The target was a Sel1 repeat protein from Kingella negevensis, a helical repeat protein of which this sequence may be one domain. Its sequence: MKMRAILLAGLMVSSTFTYADKQFTEAEVHEYRQMMQEVGEDWRADNSKAAFAKVKILAKKGFPEAQYILGTLYHDGEGTEANKAQATIWYRKAINQSTNPQIATLAREALTDLEQNRQ
The binder was a nanobody of 121 residues, numbered sequentially along the chain. The starting sequence: QVQLVESGGGLVQAGGSLRLSCAASGFTIKFSPVHWYRQAPGKEREWVAAIDYRGSSTHYADSVKGRFTISRDNAKNTVYLQMNSLKPEDTAVYYCNVEVFWLPGKPENYWGQGTQVTVSA

Predicted structure:
């Protein structure tokens, strides 16, 4: 399946290349990982507004993974009111990032789904 | 540290049903696609099913299509595999797999320990 193949190929190929974003230092990536762990804890505690705020901070810093996630939060109305226009903006930002092509693929698929669903 | 734990396996007669669970701890799976794989003795691990982050897109191997259903409950940080109309050929260790794409620069691929499913004729 296309999604399964993309995920598997992305893992194997991505782990051997420095598509680790050259725009971010190891310290910045470490902070990103820590904040995303907090996002996960917030989500599990039904603290979706705090989770949304943290994702938005990271998306504004330019992390394509966070831009994709922020798009999904606006898409689904989680931690914020659902907002198709904002979801589209953030998905397109993630799509335009060359540093994580797997995220660009996921964001493009999510944008297609959003455009087909009138929410 | 991510931990994935599969459960719900067991011994069942052909035609029976089982529901497998994959519970994640130390990390959220909400934003990731999740996969199920299985491995029968002496065989290579084979892909079984996949679900996207929303639960709106599901995919299945031809050998299980129509009999297995993948679903997710992001609030419980858990993915499920409902297996109906089980056949002896479904006997295998079942693994869940989470690919973490939201971590920049280093995609991580997490596997559970597996749960045994045995289908008797």
């Amino acid at each position: 399946m296309k999604m399964r193949a993309i995920l598997l190929a992305g893992l194997m190929v991505s782990s051997t290349f420095t598509y680790a974003d050259k725009q971010f230092t190891e310290a910045e990536v470490h902070e990103y990982r820590q904040m995303m762990q907090e996002v996960g804890e917030d989500w599990r505690a039904d603290n979706s507004k705090a989770a949304f705020a943290k994702v938005k901070i990271l998306a504004k810093k330019g992390f394509p993974e966070a831009q994709y996630i922020l798009g999904t939060l606006y898409h689904d109305g989680e931690g914020t009111e659902a907002n198709k226009a904002q979801a589209t903006i953030w998905y397109r930002k993630a799509i335009n990032q060359s540093t994580n092509p797997q995220i660009a693929t996921l964001a493009r698929e999510a944008l297609t789904d959003l455009e087909q669903n009138r929410q | 540290q991510v931990q994935l734990v599969e459960s719900g396996g067991g011994l069942v007669q052909a035609g029976g049903s089982l529901r497998l669970s994959c519970a994640a701890s130390g990390f959220t799976i909400k934003f990731s696609p999740v996969h199920w794989y299985r491995q029968a003795p002496g065989k290579e691990r084979e892909w079984v099913a996949a679900i996207d982050y929303r639960g709106s897109s599901t995919h299945y191997a031809d050998s299980v299509k129509g009999r297995f259903t993948i679903s997710r409950d992001n609030a419980k940080n858990t993915v499920y595999l409902q297996m109906n109309s089980l056949k002896p050929e479904d006997t295998a260790v079942y693994y869940c797999n989470v690919e973490v794409f939201w971590l920049p620069g280093k995609p991580e691929n997490y596997w559970g320990q597996g749960t045994q499913v045995t289908v008797s004729a």

All structures and outcomes here were computed: each effect is a structure prediction model's score for the interface, and no experiment has confirmed any of them.

In the starting pose, CDR1 lay along target helices, with Phe31 against target Val39, Ile69 and Leu73, and Lys30 against Trp43 and in a salt bridge with Glu78. In CDR2, Tyr53 met target Thr72, and Arg54 formed salt bridges with Asp76 and Asp113. CDR3 made many of the contacts: Phe101 sat against target Ile103 and Leu106, Trp102 against Met36 and Ile69, Leu103 against Arg33, and Pro104 against Val29, Tyr32, Phe63 and Glu65. Glu108 made a salt bridge with target Arg33. This design was the first baseline.

Trial 1 made one edit in CDR3, E99I. Computed binding went up, and the variant became the baseline. Glu99 had only grazed target Leu7 and Leu8. Ile99 held no steady contact itself, but the pose shifted: Phe31 gained a backbone hydrogen bond to target Tyr68, while Glu108 lost its salt bridge with Arg33. Taking a charge away from a greasy neighborhood may have helped.

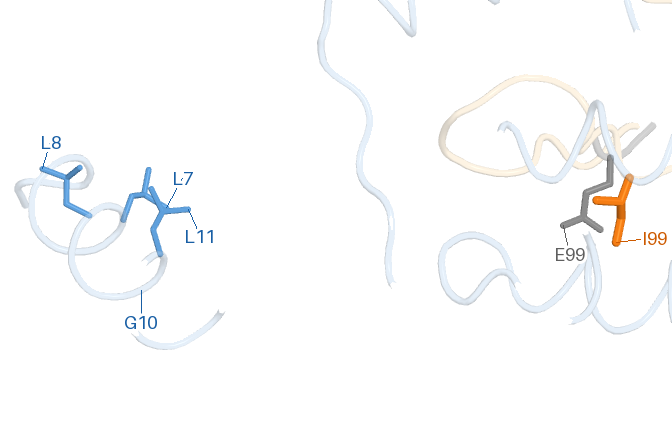
E99I near target Leu7, Leu8, Gly10 and Leu11, with the old side chain in gray, the new one in orange and target residues in blue. The close-ups each come from a single predicted structure, whose polar contacts are dashed; the description keeps to bonds found in a majority of the models.

Trial 2 combined F31L in CDR1, Y53A in CDR2 and P104L in CDR3. Predicted affinity fell sharply, and the baseline stayed. Phe31 had rested on target Trp43, Ile69 and Leu73; Tyr53 had touched Thr72 and hydrogen-bonded to His75 and Tyr91; Pro104 had sat against Val29, Tyr32 and Phe63. The variant's placement was too uncertain to read new contacts. Losing two aromatic rings at once may have cost much of the grip, though the three edits cannot be separated.

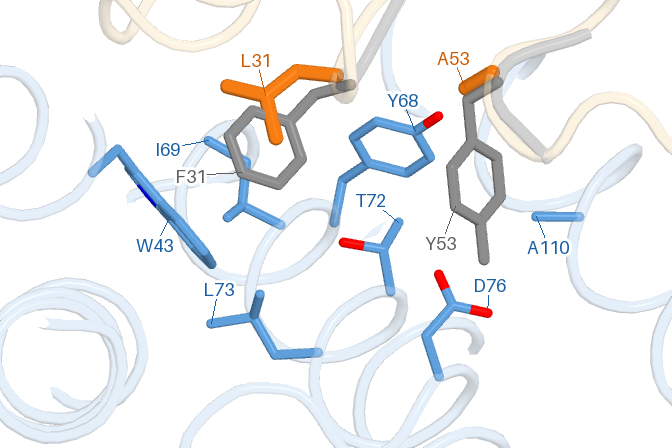
F31L and Y53A near target Trp43, Tyr68, Ile69, Thr72, Leu73, Asp76 and Ala110, with the variant laid onto the earlier design's pose.

Trial 3 paired W102Q with L103M, neighbors in CDR3. The pair was predicted to strengthen binding and was carried forward. Trp102 had sat against target Met36, whereas Gln102 made only glancing contact with Tyr32, Arg33, Met36 and Gln37. Leu103 had grazed Tyr32 and Glu65; Met103 settled against Arg33, perhaps because its side chain is longer. Nearby, Ile99 gained contact with target Leu106, Phe101 with Ile69, and Asn109 a hydrogen bond to the target's own Gln102. The gain belongs to the pair.

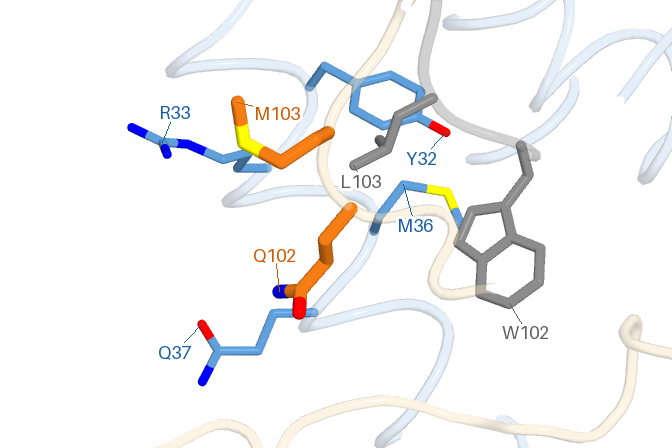
W102Q and L103M near target Tyr32, Arg33, Met36 and Gln37, with the old binder laid onto the new pose.

Trial 4 combined K30I in CDR1 with F101V and K106E in CDR3. Computed binding dropped steeply, so the baseline was kept. Lys30 had paired with target Glu78 and lain against Trp43. Phe101 had touched Glu65, Tyr68, Ile69, Ile103 and Leu106, with a backbone hydrogen bond to Tyr32. Lys106 had only brushed Glu65 and Asn100. The new placement was unreliable. Two positive charges and an aromatic ring went together, which may have been too much to lose.

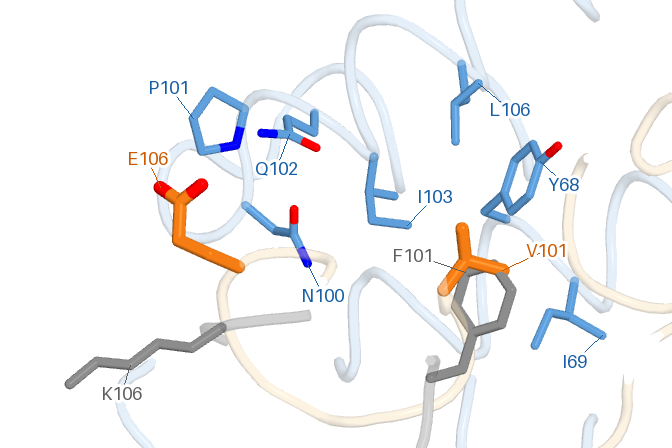
F101V and K106E near target Tyr68, Ile69, Asn100, Pro101, Gln102, Ile103 and Leu106.

Trial 5 paired F101L with P104M in CDR3. Predicted affinity was essentially unchanged, and the baseline stayed. Leu101 kept the backbone hydrogen bond to target Tyr32 and the contacts with Glu65, Tyr68 and Ile69, but lost Ile103 and Leu106. Met104 kept Val29, Tyr32 and Phe63, and added Phe24 and a backbone hydrogen bond to Arg33. Met103 let go of Arg33, and Gly105 lost its backbone hydrogen bond to Glu65. Gains and losses may have roughly balanced.

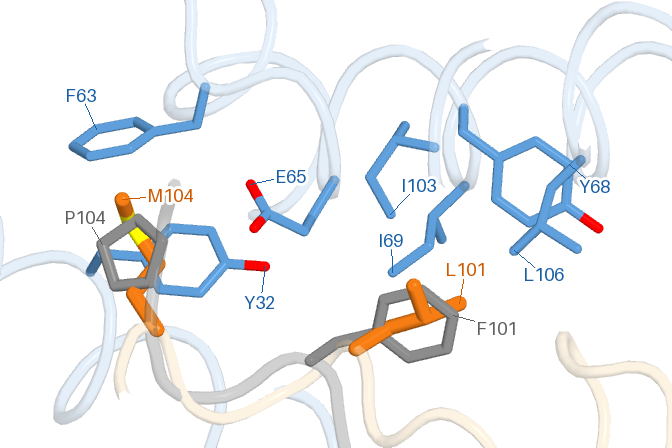
F101L and P104M near target Tyr32, Phe63, Glu65, Tyr68, Ile69, Ile103 and Leu106.

Trial 6 combined Y53M and R54L in CDR2 with F101Y in CDR3. The variant was predicted to weaken binding greatly and was dropped. Tyr53 had met target Thr72 and hydrogen-bonded to Asp76. Arg54 had held salt bridges with Asp76 and Asp113 and a hydrogen bond to His75. Phe101 had its broad contacts described above. No trustworthy new pose emerged. Leucine cannot replace arginine's charge beside two aspartates, a likely part of the loss, but the share of each edit is unknown.

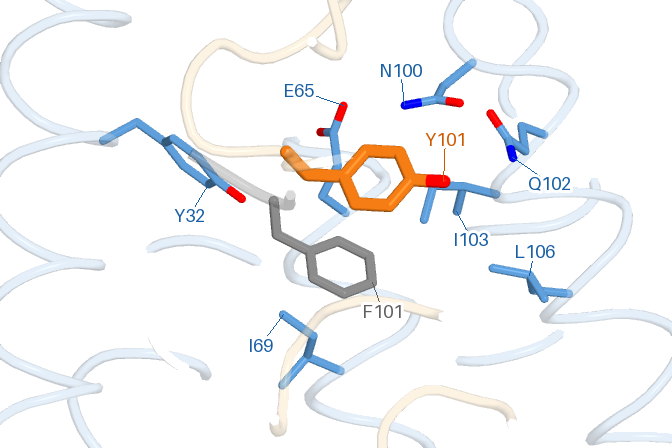
F101Y near target Tyr32, Glu65, Ile69, Asn100, Gln102, Ile103 and Leu106.

Trial 7 made one edit in CDR3, Q102D. Computed binding hardly moved, and the baseline stayed. Binder Gln102 had only grazed target Tyr32, Arg33, Met36 and Gln37; Asp102 grazed Tyr32 and Arg33. Asn109 lost its hydrogen bond to target Gln102. With such light contact before and after the edit, this side chain probably mattered little.

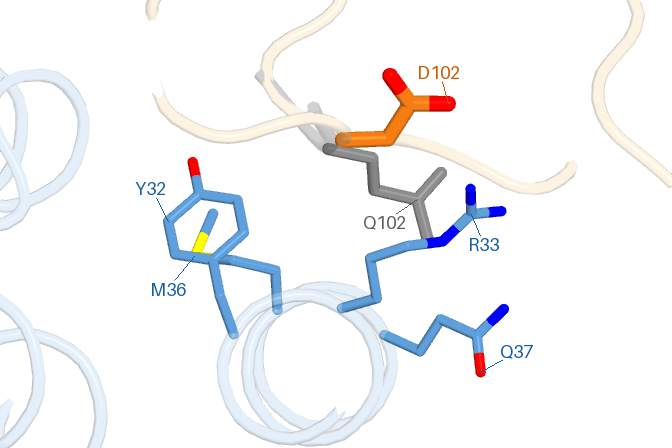
Q102D near target Tyr32, Arg33, Met36 and Gln37.

Trial 8 combined F31Y in CDR1 with I99V and P104T in CDR3. Predicted affinity fell heavily, and the edits were not kept. Phe31 had lain against target Trp43, Ile69 and Leu73, with a backbone hydrogen bond to Tyr68; Ile99 had touched Leu106; Pro104 had touched Val29, Tyr32 and Phe63. The model gave no dependable placement afterwards. Adding polar groups at 31 and 104, both facing largely greasy surface, may have hurt, but the edits were not tested apart.

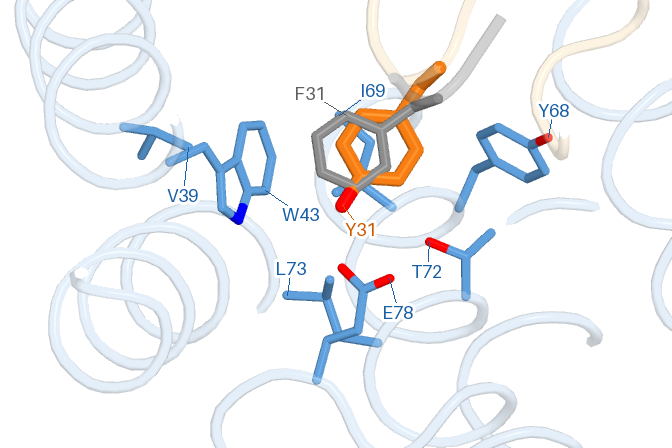
F31Y near target Val39, Trp43, Tyr68, Ile69, Thr72, Leu73 and Glu78.

Trial 9 combined R54K in CDR2 with I99D and G105P in CDR3. Computed binding went down by a large margin, leaving the baseline in place. Arg54 had bridged target Asp76 and Asp113 and met His75, Ile99 had touched Leu106, and Gly105 had made a backbone hydrogen bond to Glu65. The resulting pose was too doubtful to interpret. Asp99 would put a charge where Ile99 had met a greasy leucine, one plausible cause among three edits.

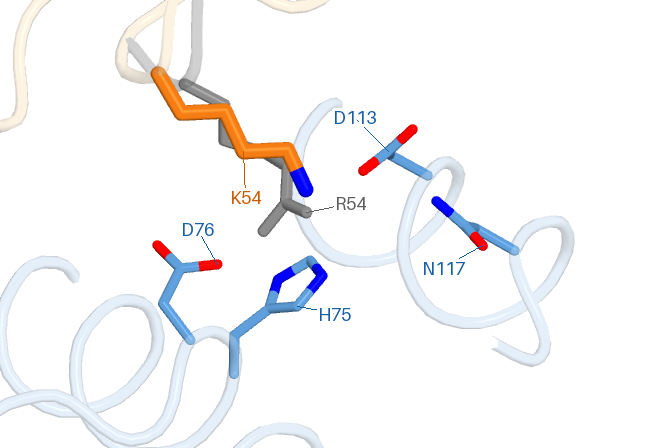
R54K near target His75, Asp76, Asp113 and Asn117, with the variant laid onto the earlier design's pose.

Trial 10 combined F31W in CDR1 with D52N and S57D in CDR2. Predicted affinity rose, and this variant became the baseline. Trp31 kept target Trp43, Ile69, Leu73 and the backbone hydrogen bond to Tyr68, then added contacts with Val39 and Thr72 and a hydrogen bond to Thr72. Asp52 and Ser57 had no steady contacts; Asn52 now grazed Asp113, and Asp57 grazed Arg118. Ser56 gained a hydrogen bond to Asp113, while Arg54 lost one to His75. The larger aromatic ring plausibly helped, but the three edits arrived together.

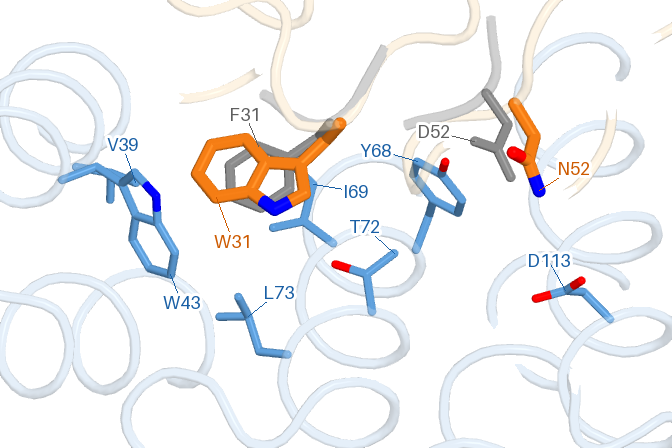
F31W and D52N near target Val39, Trp43, Tyr68, Ile69, Thr72, Leu73 and Asp113.

Trial 11 combined N52Q in CDR2 with M103A and G105D in CDR3. The set was predicted to weaken binding severely, and the baseline stayed. Gln52 moved from target Asp113 to a light touch on Glu109. Ala103 gave up Arg33 for Val29, and Asp105 met Thr99 in place of Gly105's backbone hydrogen bond to Glu65. The pose shifted, costing Trp31 its backbone hydrogen bond to Tyr68 and Tyr53 its contacts with Asp76. Alanine's short side chain may have anchored the loop poorly, though no single edit can be blamed.

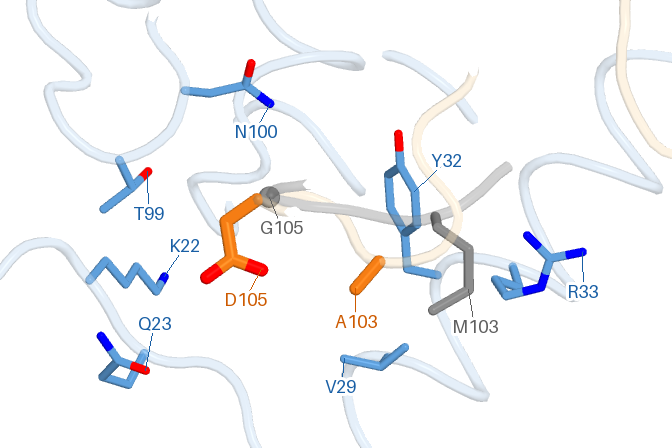
M103A and G105D near target Lys22, Gln23, Val29, Tyr32, Arg33, Thr99 and Asn100.

Trial 12 made one edit in CDR3, K106E. Computed binding was about level, and the baseline was unchanged. Lys106 had only skimmed target Glu65, and Glu106 only skimmed Asn100. Even a reversed charge seemed to matter little at so loose a contact.

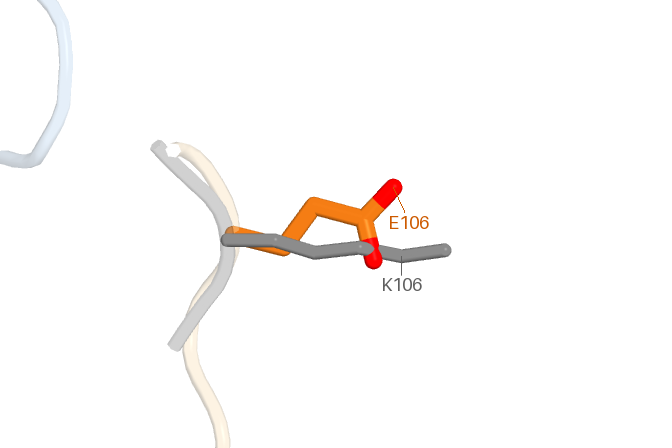
K106E, with no target residue close enough to be drawn.

Trial 13 made one edit in CDR3, F101V. Predicted affinity fell, and the edit was dropped. Val101 kept target Tyr68, Ile69 and Ile103 but lost Glu65, Leu106 and the backbone hydrogen bond to Tyr32. The smaller side chain probably covered too little of this surface.

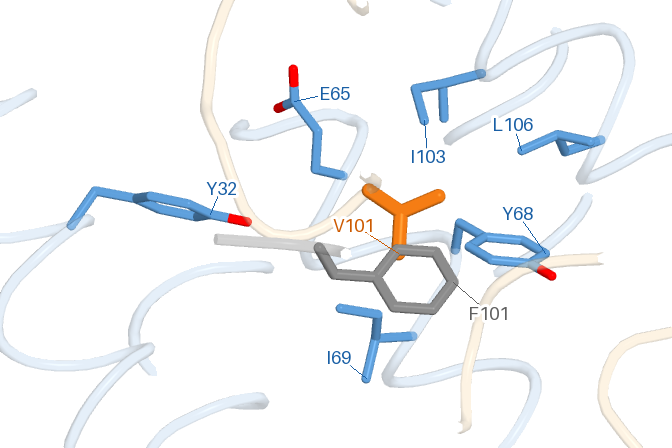
F101V near target Tyr32, Glu65, Tyr68, Ile69, Ile103 and Leu106.

Trial 14 made one edit in CDR1, K30I. The prediction stayed about even, and the baseline was retained. Ile30 still lay against target Trp43 but lost the salt bridge with Glu78. Trp31 lost its hydrogen bond to Thr72 and Phe101 its contact with Ile69, while binder Gln102 gained a backbone hydrogen bond to Arg33, Met103 reached Val29 and Pro104 reached Phe24. These gains may have offset the lost charge pair.

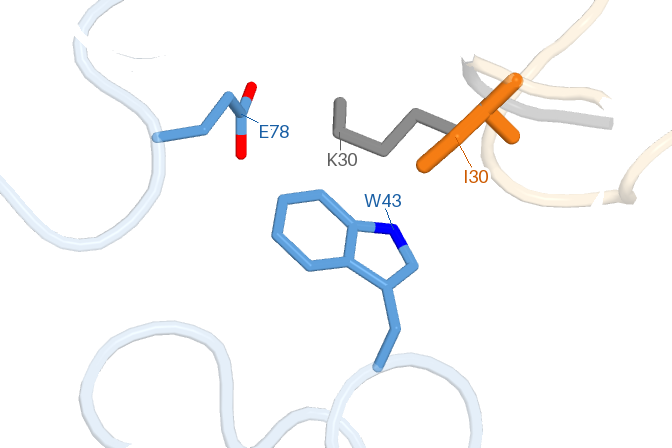
K30I near target Trp43 and Glu78.

Trial 15 made one edit in CDR1, P33I. Computed binding went down sharply, and Pro33 was kept. Both residues touched target Leu106, and the only recorded loss was Ile99's contact with target Gln102. The contacts do not explain so large a drop.

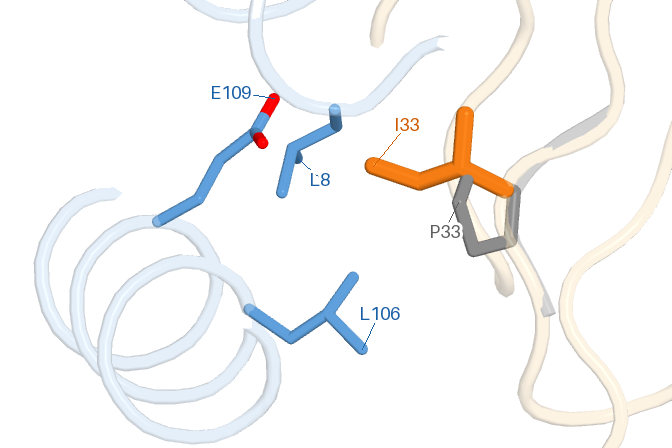
P33I near target Leu8, Leu106 and Glu109, with the old binder laid onto the new pose.

Trial 16 paired K30I in CDR1 with F101V in CDR3. The pair was predicted to weaken binding, and the baseline stayed. Ile30 kept target Trp43 without the Glu78 salt bridge. Val101 kept only Leu106 from Phe101's wide set. In the shifted pose Trp31 lost Val39, and binder Gln102 gained a backbone hydrogen bond to Tyr32. The small valine again looks the likelier cause, since K30I alone was about neutral.

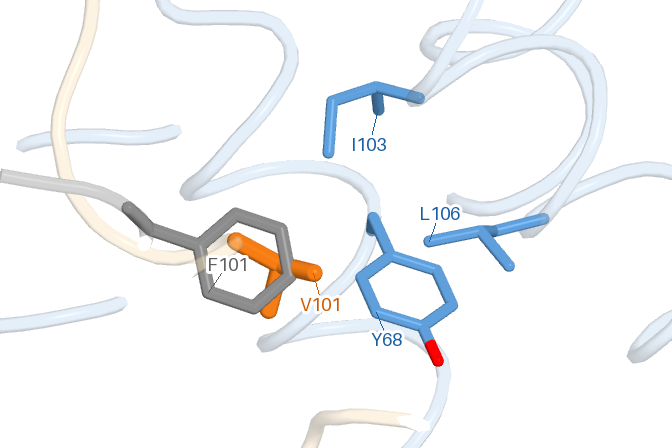
F101V near target Tyr68, Ile103 and Leu106, with the old binder laid onto the new pose.

Trial 17 paired K30I in CDR1 with K106E in CDR3. Predicted affinity dropped greatly, and neither edit was kept. Ile30 held target Trp43 but not Glu78, and Glu106 swung to Phe17. The pose shifted, and Tyr53 lost contact with Asp76, Ile99 with target Gln102, and Phe101 with Ile69. Each edit alone had been about neutral, so the loss came from the combination, possibly from removing two positive charges together.

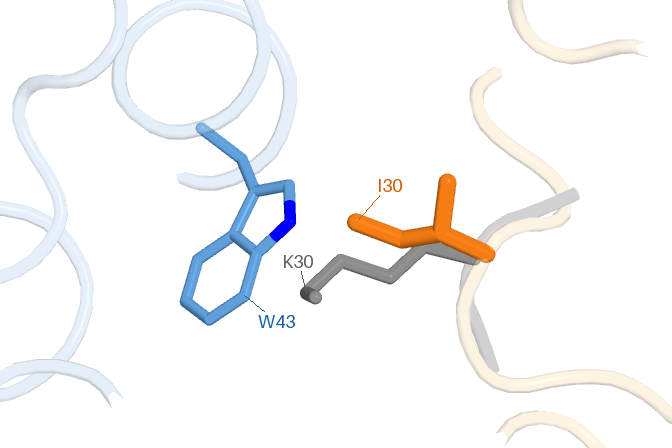
K30I near target Trp43, with the old binder laid onto the new pose.

Trial 18 made one edit in CDR2, Y53F. Computed binding went down, and Tyr53 remained. Tyr53 had touched target Thr72 and Asp76 and hydrogen-bonded to His75 and Asp76. Phe53 kept Thr72 and added Ala110, but made neither hydrogen bond. Phenylalanine lacks tyrosine's hydroxyl, which probably accounts for much of the loss.

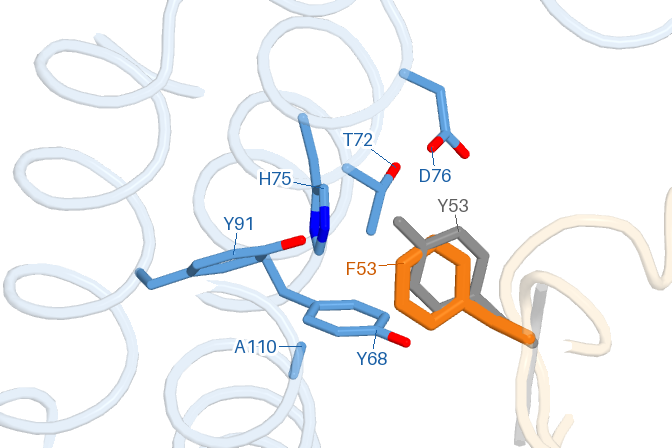
Y53F near target Tyr68, Thr72, His75, Asp76, Tyr91 and Ala110.

Trial 19 made one edit in CDR1, K30F. It was predicted to weaken binding, and the baseline stood. Phe30 stayed against target Trp43 but lost the salt bridge with Glu78, and Phe101 lost Ile69. K30I had lost the same contacts without a clear penalty, so the contacts do not explain why phenylalanine fared worse.

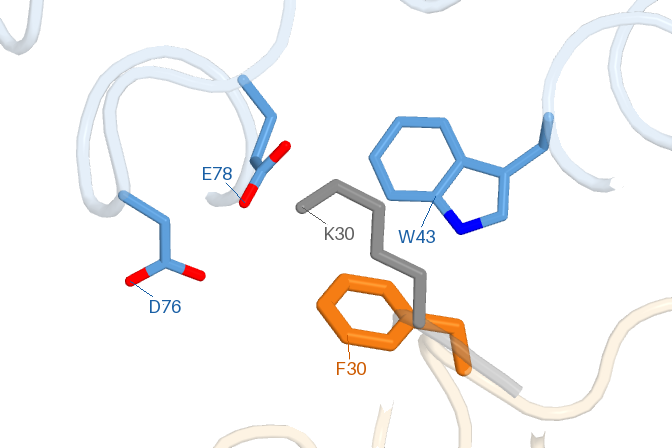
K30F near target Trp43, Asp76 and Glu78.

The overall best was the variant from trial 10, carrying E99I, W102Q, L103M, F31W, D52N and S57D. Its computed binding was far better than the starting design's, with moderate confidence in the predicted interface. Its sequence: QVQLVESGGGLVQAGGSLRLSCAASGFTIKWSPVHWYRQAPGKEREWVAAINYRGSDTHYADSVKGRFTISRDNAKNTVYLQMNSLKPEDTAVYYCNVIVFQMPGKPENYWGQGTQVTVSA

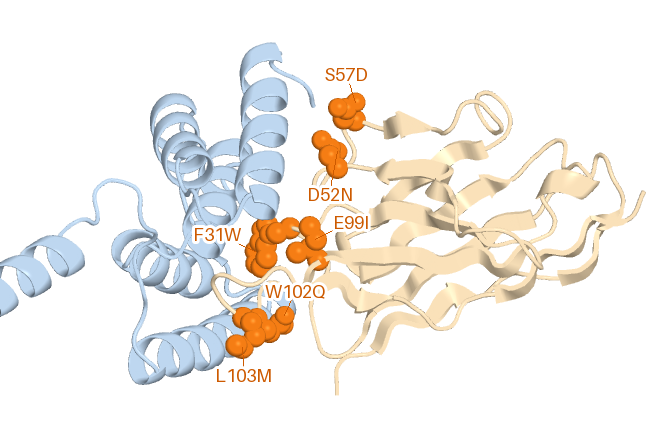
The whole final complex, with the target in pale blue, the binder in pale orange and the side chains that differ from the start as orange spheres.

For this target, the predictions favor a broad aromatic and greasy binder surface flanked by well-placed charge. At 31, a large aromatic ring suits the patch formed by target Val39, Trp43, Ile69, Thr72 and Leu73; tryptophan came with a gain, leucine and tyrosine with large losses, always alongside other edits. At 101, phenylalanine spans Glu65, Tyr68, Ile69, Ile103 and Leu106. Valine was worse alone, while leucine was tolerated together with P104M.

Position 53 favors tyrosine, which combines ring contact with hydrogen bonds to His75 and Asp76. Arg54 is best left alone: it faces Asp76 and Asp113, and sets containing lysine or leucine there did badly. Pro33 also deserves keeping, though the reason is unclear. At 99, isoleucine was better than glutamate. Met103 and Pro104 are reasonable to keep, as is Gly105, but the evidence there comes only from combined edits.

Positions 102 and 106 have more freedom: Q102D and K106E each changed little alone. Lys30 can become isoleucine at little predicted cost, but not phenylalanine, and not together with K106E. The main things to avoid are shrinking the side chain at 101 to valine, removing the hydroxyl at 53, and assuming that two edits harmless alone will be harmless together.